Nanobody design against a Brevundimonas BLUF domain protein

The surface this nanobody covers is a β-strand, the loop leading into it and a neighboring helix, all part of a BLUF domain-containing protein from an unclassified Brevundimonas. Structures and outcomes alike are computed rather than measured, so read every effect on binding as a prediction.

Target sequence: MLYRLVIARELVGGIAPDGRAAAERLGEAMMDNRRDEISGVMLIHAGWLVQMIEGARVDVDRALRRMQADGQGDLHLLGDRPVIHRRATEPIRMCALTPHQVELALAGRALNALEPIELERLLCGEVRRQAA

Starting nanobody: QVQLVESGGGSVQAGGSLRLSCAASGSISSFLTVAWFRQAPGKGREGVAVIDRGTYYADAVKGRFTISQDNAKNTLYLQMNSLKPEDTAMYYCAANRIRLAGDLRFKPGLYDYWGQGTQVTVSS

This is the structural model for those sequences.
Amino acid sequence: MLYRLVIARELVGGIAPDGRAAAERLGEAMMDNRRDEISGVMLIHAGWLVQMIEGARVDVDRALRRMQADGQGDLHLLGDRPVIHRRATEPIRMCALTPHQVELALAGRALNALEPIELERLLCGEVRRQAA
Amino acid sequence: QVQLVESGGGSVQAGGSLRLSCAASGSISSFLTVAWFRQAPGKGREGVAVIDRGTYYADAVKGRFTISQDNAKNTLYLQMNSLKPEDTAMYYCAANRIRLAGDLRFKPGLYDYWGQGTQVTVSS
Repeated sequence: MLYRLVIARELVGGIAPDGRAAAERLGEAMMDNRRDEISGVMLIHAGWLVQMIEGARVDVDRALRRMQADGQGDLHLLGDRPVIHRRATEPIRMCALTPHQVELALAGRALNALEPIELERLLCGEVRRQAA
Repeated sequence: QVQLVESGGGSVQAGGSLRLSCAASGSISSFLTVAWFRQAPGKGREGVAVIDRGTYYADAVKGRFTISQDNAKNTLYLQMNSLKPEDTAMYYCAANRIRLAGDLRFKPGLYDYWGQGTQVTVSS
């Protein structure tokens, strides 16, 4: 059974981490995800790091525990649901939307205020959908 | 190592009140989500009330139960008013070091820290 988690983290000081230490942490996360057959998408915007991860139950739980232990700010688990198909093919892919496109999709809301399904769509490059 | 210990359970007549306490041996403020769960005989654990920035309640207890936290005393409380026989259960405090959203707040499998429970019995 495949699961998709949506996770958010408020960045310290409201700014994206940069430099060598941040690149090393990203590289370690990519290697961990590749080893555990986890795929995901990440977005850093307006002081938030938001990501979705996909994998088997045990593997996504292990990834969540690693994130808890890494000391990089408080975790928010926004969504946790079973899925049939992966939406991401890479261990970590950066969201393709530009900052302007993200702001249009947010329509004045904070990233952590979106419903989990809205965040999944945004992370995968889908913006503004009308209800049928 | 944080330990959670519930107290304040007991027997009460329907319509009565009880206040449950959950004392933490470490700093309860280090948790981002704290909650009360309950388990009636033969049933699974169900969420009752949660603090995660705001307060959240199961529909069955809204307006009757109040969750609160006193960080200075390292204690989580559940004030239970207008008790009904269906409130009879073992009550557990639980905590986690991550924040939970929506229905996830009421999922016992997402909580890492648990007390031993305190029995509440409400007679008609």

Numbering is sequential along each chain, not by an antibody scheme. The binder's CDR3 runs along the target strand, with Arg99 and Ala101 making backbone hydrogen bonds to it. Every change below is in the binder, and each variant is built on and compared with the current lead, initially the starting design.

The first variant combines p.Leu32Tyr, p.Arg99Lys and p.Leu110Tyr. Leu32, in CDR1, rests against target Asp74, and Leu110 against target Leu77. Arg99 lies on target His76 and bonds to the backbone of Leu75 and Leu77. Predicted affinity falls. The variant has no reliable placement on the target, so the cause is unclear.

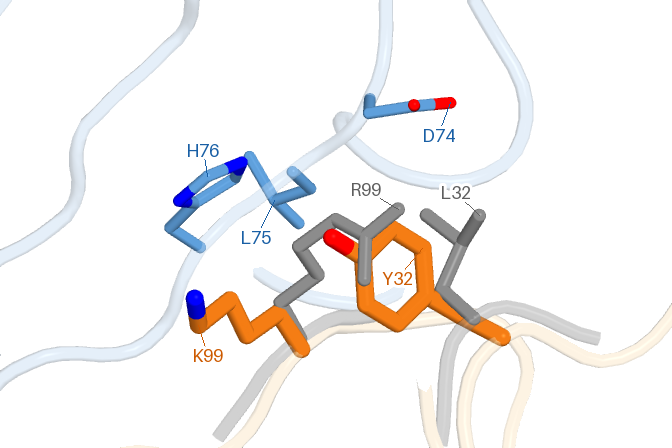
Changes p.Arg99Lys and p.Leu32Tyr near target Asp74, Leu75 and His76, with old side chains gray, new ones orange and target residues blue. In every panel, a dashed line is a polar contact in that particular model; some don't hold up in repeat predictions, and the text doesn't count them.

Next come p.Leu32Phe, p.Arg99Leu and p.Ala101Leu. Besides the Asp74 contact and Arg99's strand pairing, these involve Ala101, which bonds to target Leu77 and touches Leu78. The calculation strongly disfavors the set and leaves its position uncertain. A larger residue at 101 might crowd the paired backbones, though the change is not isolated.

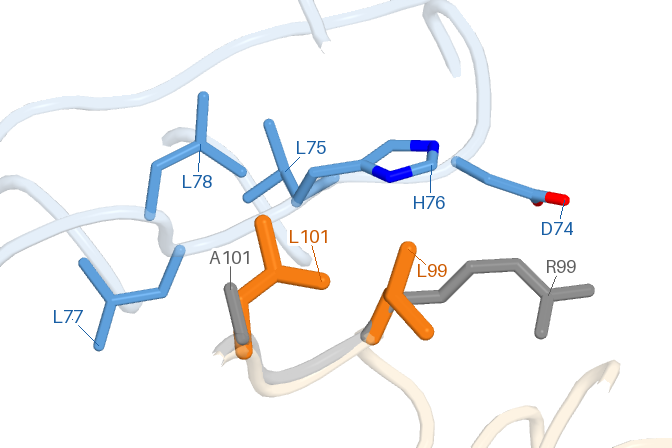
Changes p.Arg99Leu and p.Ala101Leu, overlaid on the earlier pose beside target Asp74 to Leu78.

The pair p.Ile98Val and p.Leu104Ser shortens two side chains. Ile98 nestles against target Gln68, Leu75 and Leu77, and Leu104 covers Leu77 and Gly79. This is a much poorer predicted binder, with no dependable docking. Both changes remove nonpolar surface, plausibly leaving the target's leucines less buried.

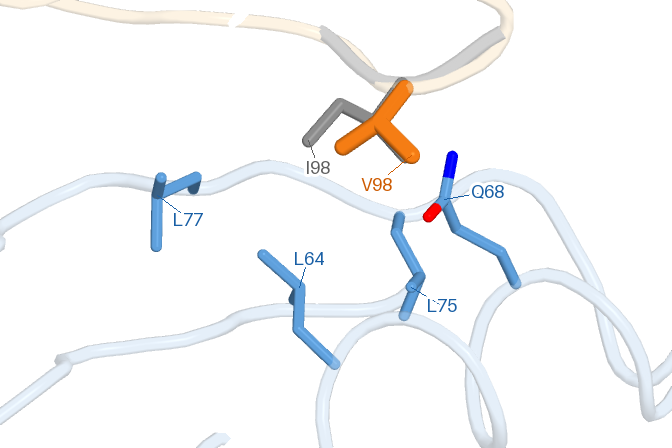
Change p.Ile98Val, overlaid on the earlier pose among target Leu64, Gln68, Leu75 and Leu77.

With p.Lys107Phe and p.Asp112Glu, attention moves to the margins: Lys107 has no lasting target contact, and Asp112 only grazes target Gln68. The pair is predicted to be harmful. The binding geometry becomes uncertain, and the old contacts offer no explanation.

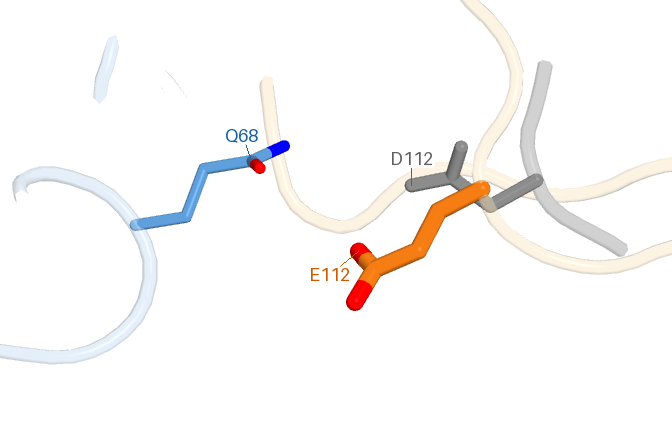
Change p.Asp112Glu beside target Gln68.

Another variant carries p.Arg97Tyr, p.Leu100Val and p.Leu104Tyr. Arg97 brushes target Gln68, while both leucines lean on target Leu77. Predicted affinity falls sharply, and no convincing complex emerges. Reshaping two neighbors of Leu77 at once may spoil their fit.

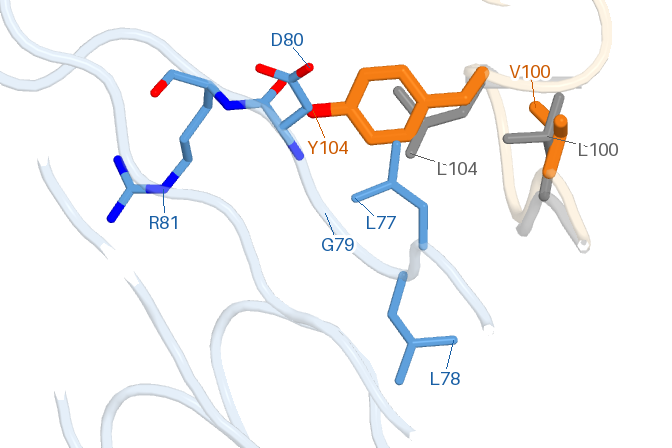
Changes p.Leu104Tyr and p.Leu100Val, overlaid on the earlier pose along target Leu77 to Arg81.

The single change p.Ala101Pro replaces the alanine that pairs with target Leu77's backbone. It is predicted to be strongly deleterious, and the binder cannot be placed with certainty. Proline lacks an amide hydrogen and restricts the backbone, so it probably disrupts the strand pairing.

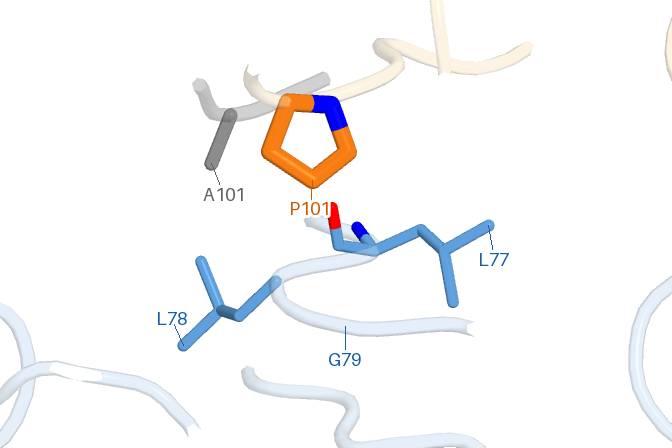
Change p.Ala101Pro beside target Leu77, Leu78 and Gly79.

In p.Lys107Arg, a lysine with no steady target partner is swapped for another positive residue. Predicted affinity rises, and this variant becomes the current lead. Arg107 forms a salt bridge with target Asp80 and a hydrogen bond to its backbone. Arginine's longer reach and multiple donors probably allow these gains, which seem to outweigh sitting near the target's positive Arg57.

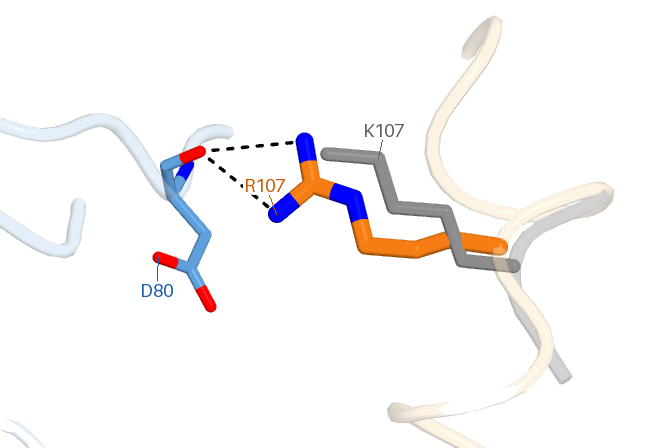
Change p.Lys107Arg beside target Asp80.

Now p.Leu32Tyr and p.Ile98Val are tried together, where Leu32 meets target Asp74 and Ile98 meets Gln68 and Leu75. The result is a far poorer predicted binder, without a trustworthy structure. Both variants with Val98 fare badly, hinting that isoleucine's extra carbon matters, but neither tests it alone.

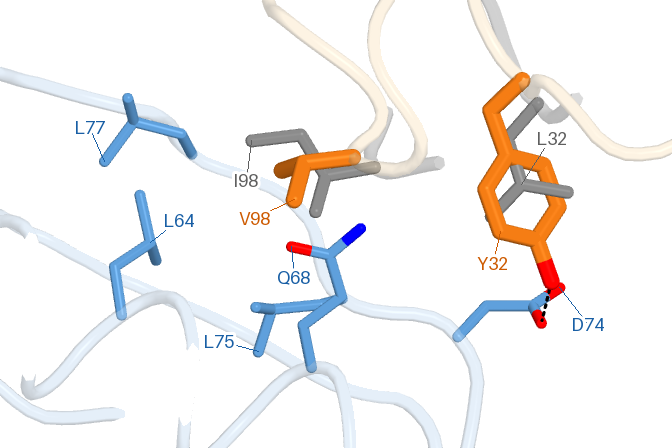
Changes p.Ile98Val and p.Leu32Tyr near target Gln68, Asp74 and Leu75.

On its own, p.Ile98Asn puts an amide where isoleucine touches target Gln68 and Leu75. The calculation heavily disfavors it and settles on no clear arrangement. A polar group is costly to bury among leucines, and together with the valine variants this suggests a need for nonpolar bulk.

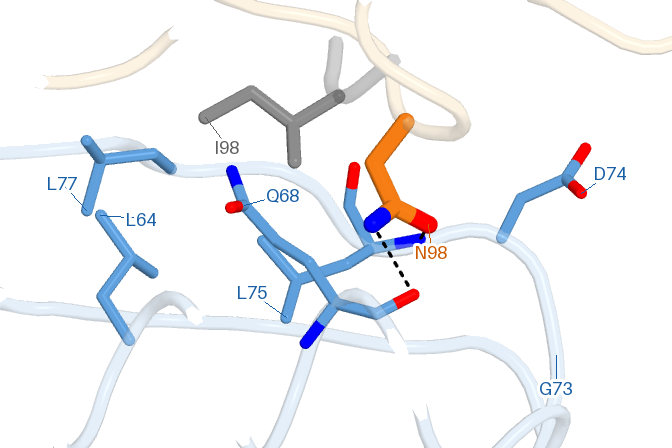
Change p.Ile98Asn among target Leu64, Gln68, Leu75 and Leu77.

In CDR2, p.Asp52Ala and p.Arg53Gly remove two charges. Asp52 has no persistent target contact, whereas Arg53 forms a salt bridge with target Glu10. The pair is predicted to be beneficial and joins the current lead. Neither new residue holds on to the target, but Ile98 now reaches target Leu64. Arg107 loses both its Asp80 salt bridge and its closeness to Arg57, keeping the backbone hydrogen bond. Perhaps the binder settles better toward the helix; exposed salt bridges often contribute little.

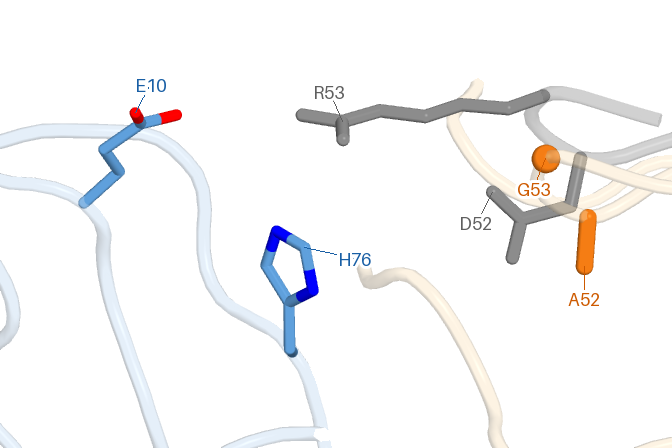
Changes p.Arg53Gly and p.Asp52Ala near target Glu10 and His76.

Back in CDR3, p.Asn96Val, p.Arg97Lys and p.Pro108Ala arrive together. Asn96 and Arg97 skim target Gln68, and Pro108 makes no regular contact. This is a better predicted binder, and all three changes carry forward. Lys97 still skims Gln68, while Val96 and Ala108 have no steady partners, so the contacts do not explain the gain.

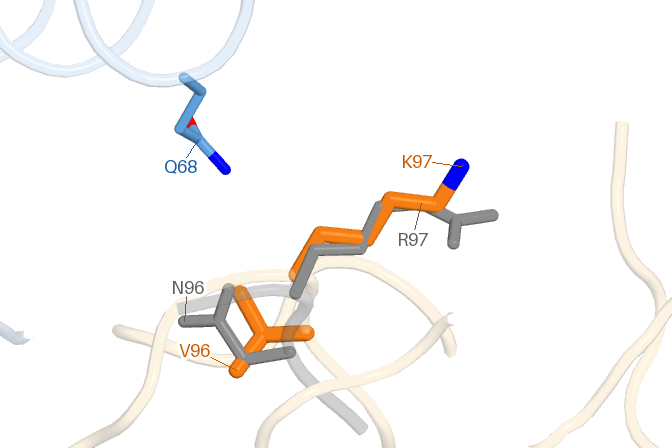
Changes p.Arg97Lys and p.Asn96Val beside target Gln68.

The changes p.Ala101Phe, p.Leu104Trp and p.Leu110Phe introduce aromatic rings. Ala101 and Leu110 both contact target Leu77, and Leu104 by now spans Leu77 to Asp80. Predicted affinity falls steeply, with no credible binding position. The rings may be too bulky to fit together against the strand.

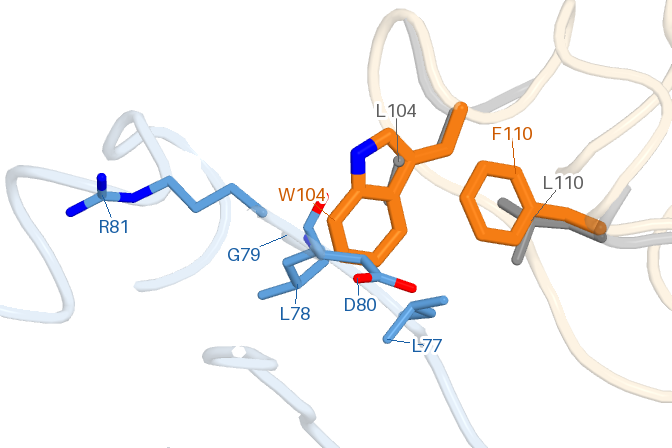
Changes p.Leu104Trp and p.Leu110Phe, overlaid on the earlier pose along target Leu77 to Arg81.

The combination p.Leu104Gly and p.Arg107Lys alters that same spanning leucine and the arginine bonded to target Asp80's backbone. It is predicted to be very harmful. The binder shifts: its Gly104 and Asp103 make backbone hydrogen bonds to Asp80, Ala101 presses against Leu77 and Gly79, and Lys107 grazes target Arg57. Meanwhile Ile98 leaves Leu64 and Leu77, and Leu100 leaves Leu77. The new bonds apparently cannot repay the lost nonpolar packing.

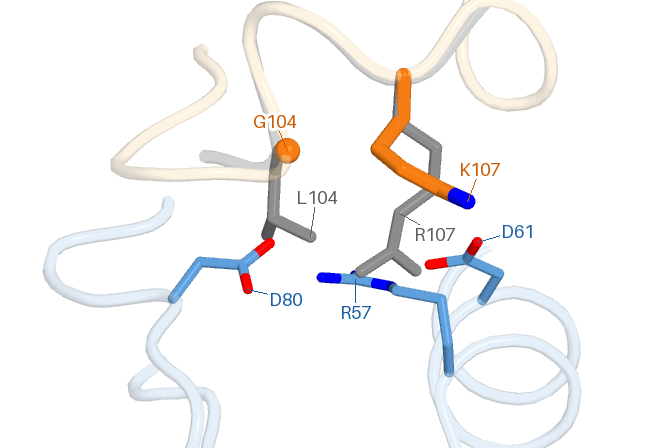
Changes p.Leu104Gly and p.Arg107Lys near target Arg57, Asp61 and Asp80, with the old binder overlaid on the new pose.

With p.Arg107Tyr and p.Leu110Ile, the residues replaced are a hydrogen-bond partner of target Asp80 and a neighbor of target Leu77. The variant is strongly disfavored by the calculation, and its docking is unresolved. Either the missing arginine or isoleucine's different branching could contribute.

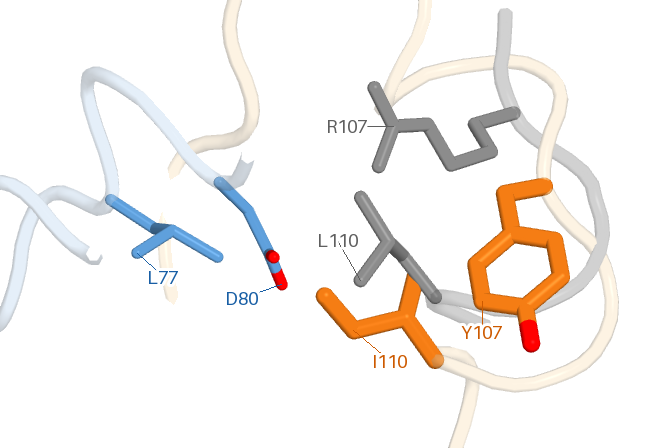
Changes p.Leu110Ile and p.Arg107Tyr near target Leu77 and Asp80.

The next set is p.Leu32Phe, p.Arg99Thr and p.Arg107Lys, at positions contacting target Asp74, Leu75 to Leu77, and Asp80, respectively. Predicted affinity falls. Phe32 still touches Asp74, and Thr99 keeps the backbone bonds and the His76 contact, showing that the modeled pairing does not require arginine. Lys107 loses hold of Asp80, the likeliest cause, though not an isolated one.

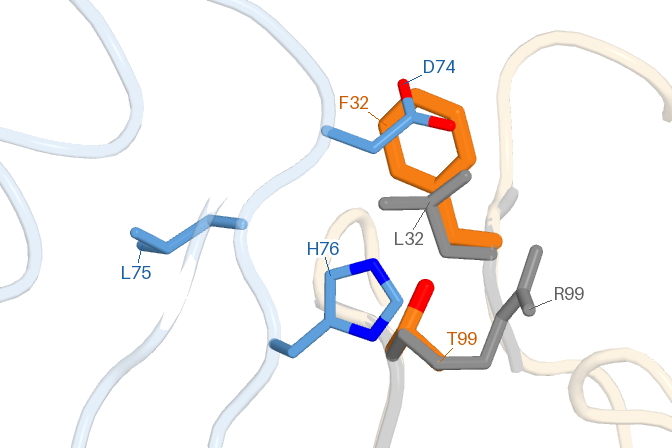
Changes p.Arg99Thr and p.Leu32Phe beside target Asp74, Leu75 and His76.

Alone, p.Leu104Lys brings a charge to the position covering target Leu77 to Asp80. The change is predicted to be highly deleterious, and no firm placement is found. Despite the nearby aspartate, this site seems to need a medium-sized nonpolar residue, consistent with the serine, glycine, tyrosine and tryptophan variants.

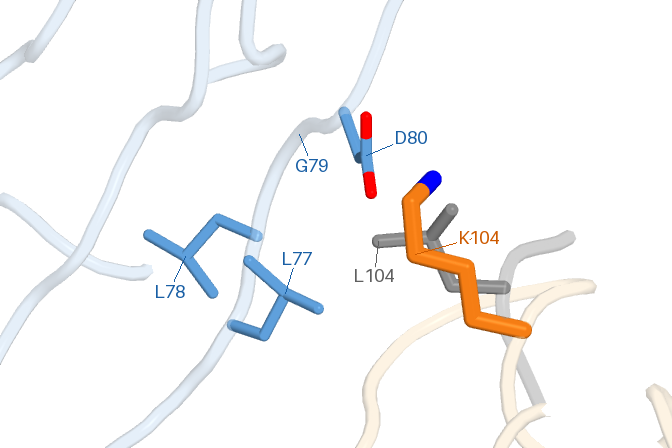
Change p.Leu104Lys along target Leu77 to Asp80.

The change p.Arg107Ser shortens the residue that bonds to target Asp80's backbone. It yields a poorer predicted binder. Ser107 has no stable target contact, probably because its hydroxyl cannot reach.

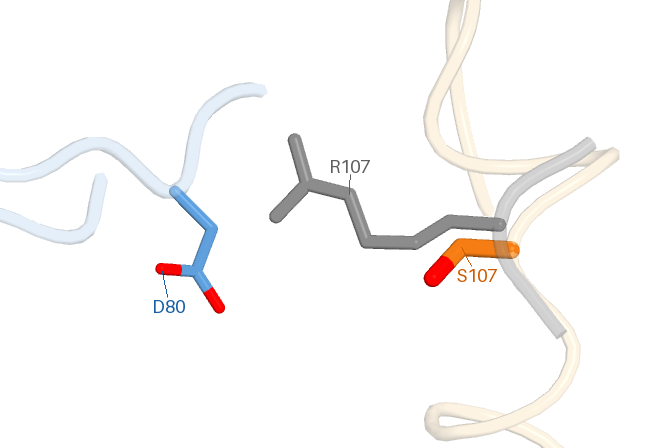
Change p.Arg107Ser beside target Asp80.

With p.Arg107Gln, the same Asp80 partner becomes a fairly long, neutral hydrogen-bond donor. This is predicted to be harmful. Gln107 also fails to engage the target. Since neither glutamine nor lysine holds Asp80, arginine's reach and guanidinium geometry seem to matter beyond polarity or charge alone.

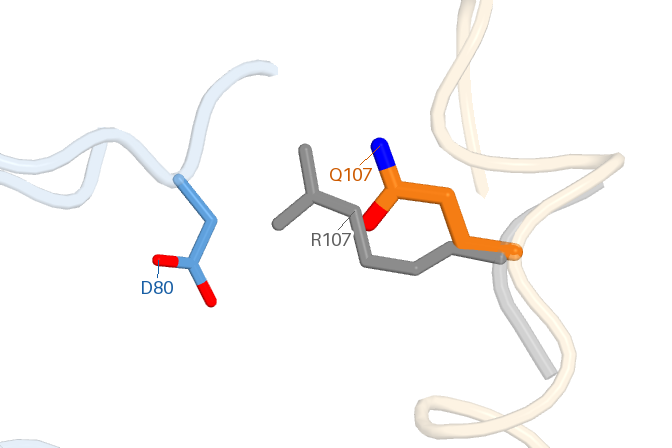
Change p.Arg107Gln beside target Asp80.

The best design overall carries p.Asp52Ala, p.Arg53Gly, p.Asn96Val, p.Arg97Lys, p.Lys107Arg and p.Pro108Ala. It is a far better predicted binder than the start, and its interface is modeled with confidence.

Final nanobody: QVQLVESGGGSVQAGGSLRLSCAASGSISSFLTVAWFRQAPGKGREGVAVIAGGTYYADAVKGRFTISQDNAKNTLYLQMNSLKPEDTAMYYCAAVKIRLAGDLRFRAGLYDYWGQGTQVTVSS

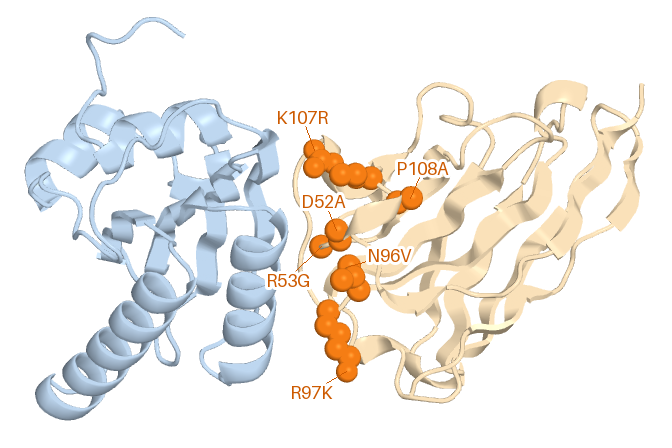
The whole final complex, with the target pale blue, the binder pale orange and side chains that differ from the start as orange spheres.

For this target, the predictions favor a CDR3 that pairs its backbone with target Leu75 and Leu77 through binder positions 99 and 101, then surrounds Leu77 with aliphatic side chains. Isoleucine suits position 98, between strand and helix, and leucine suits 104. Leucines at 32, 100 and 110, arginine at 99 and a small alanine at 101 are worth keeping, though mostly on evidence from combined changes. Position 107 favors arginine, which reaches the backbone of target Asp80, while the CDR2 salt bridge to target Glu10 appears dispensable. The predictions argue against proline at 101, asparagine at 98 and lysine at 104 and, more tentatively, against shrinking the nonpolar core or crowding it with aromatic rings.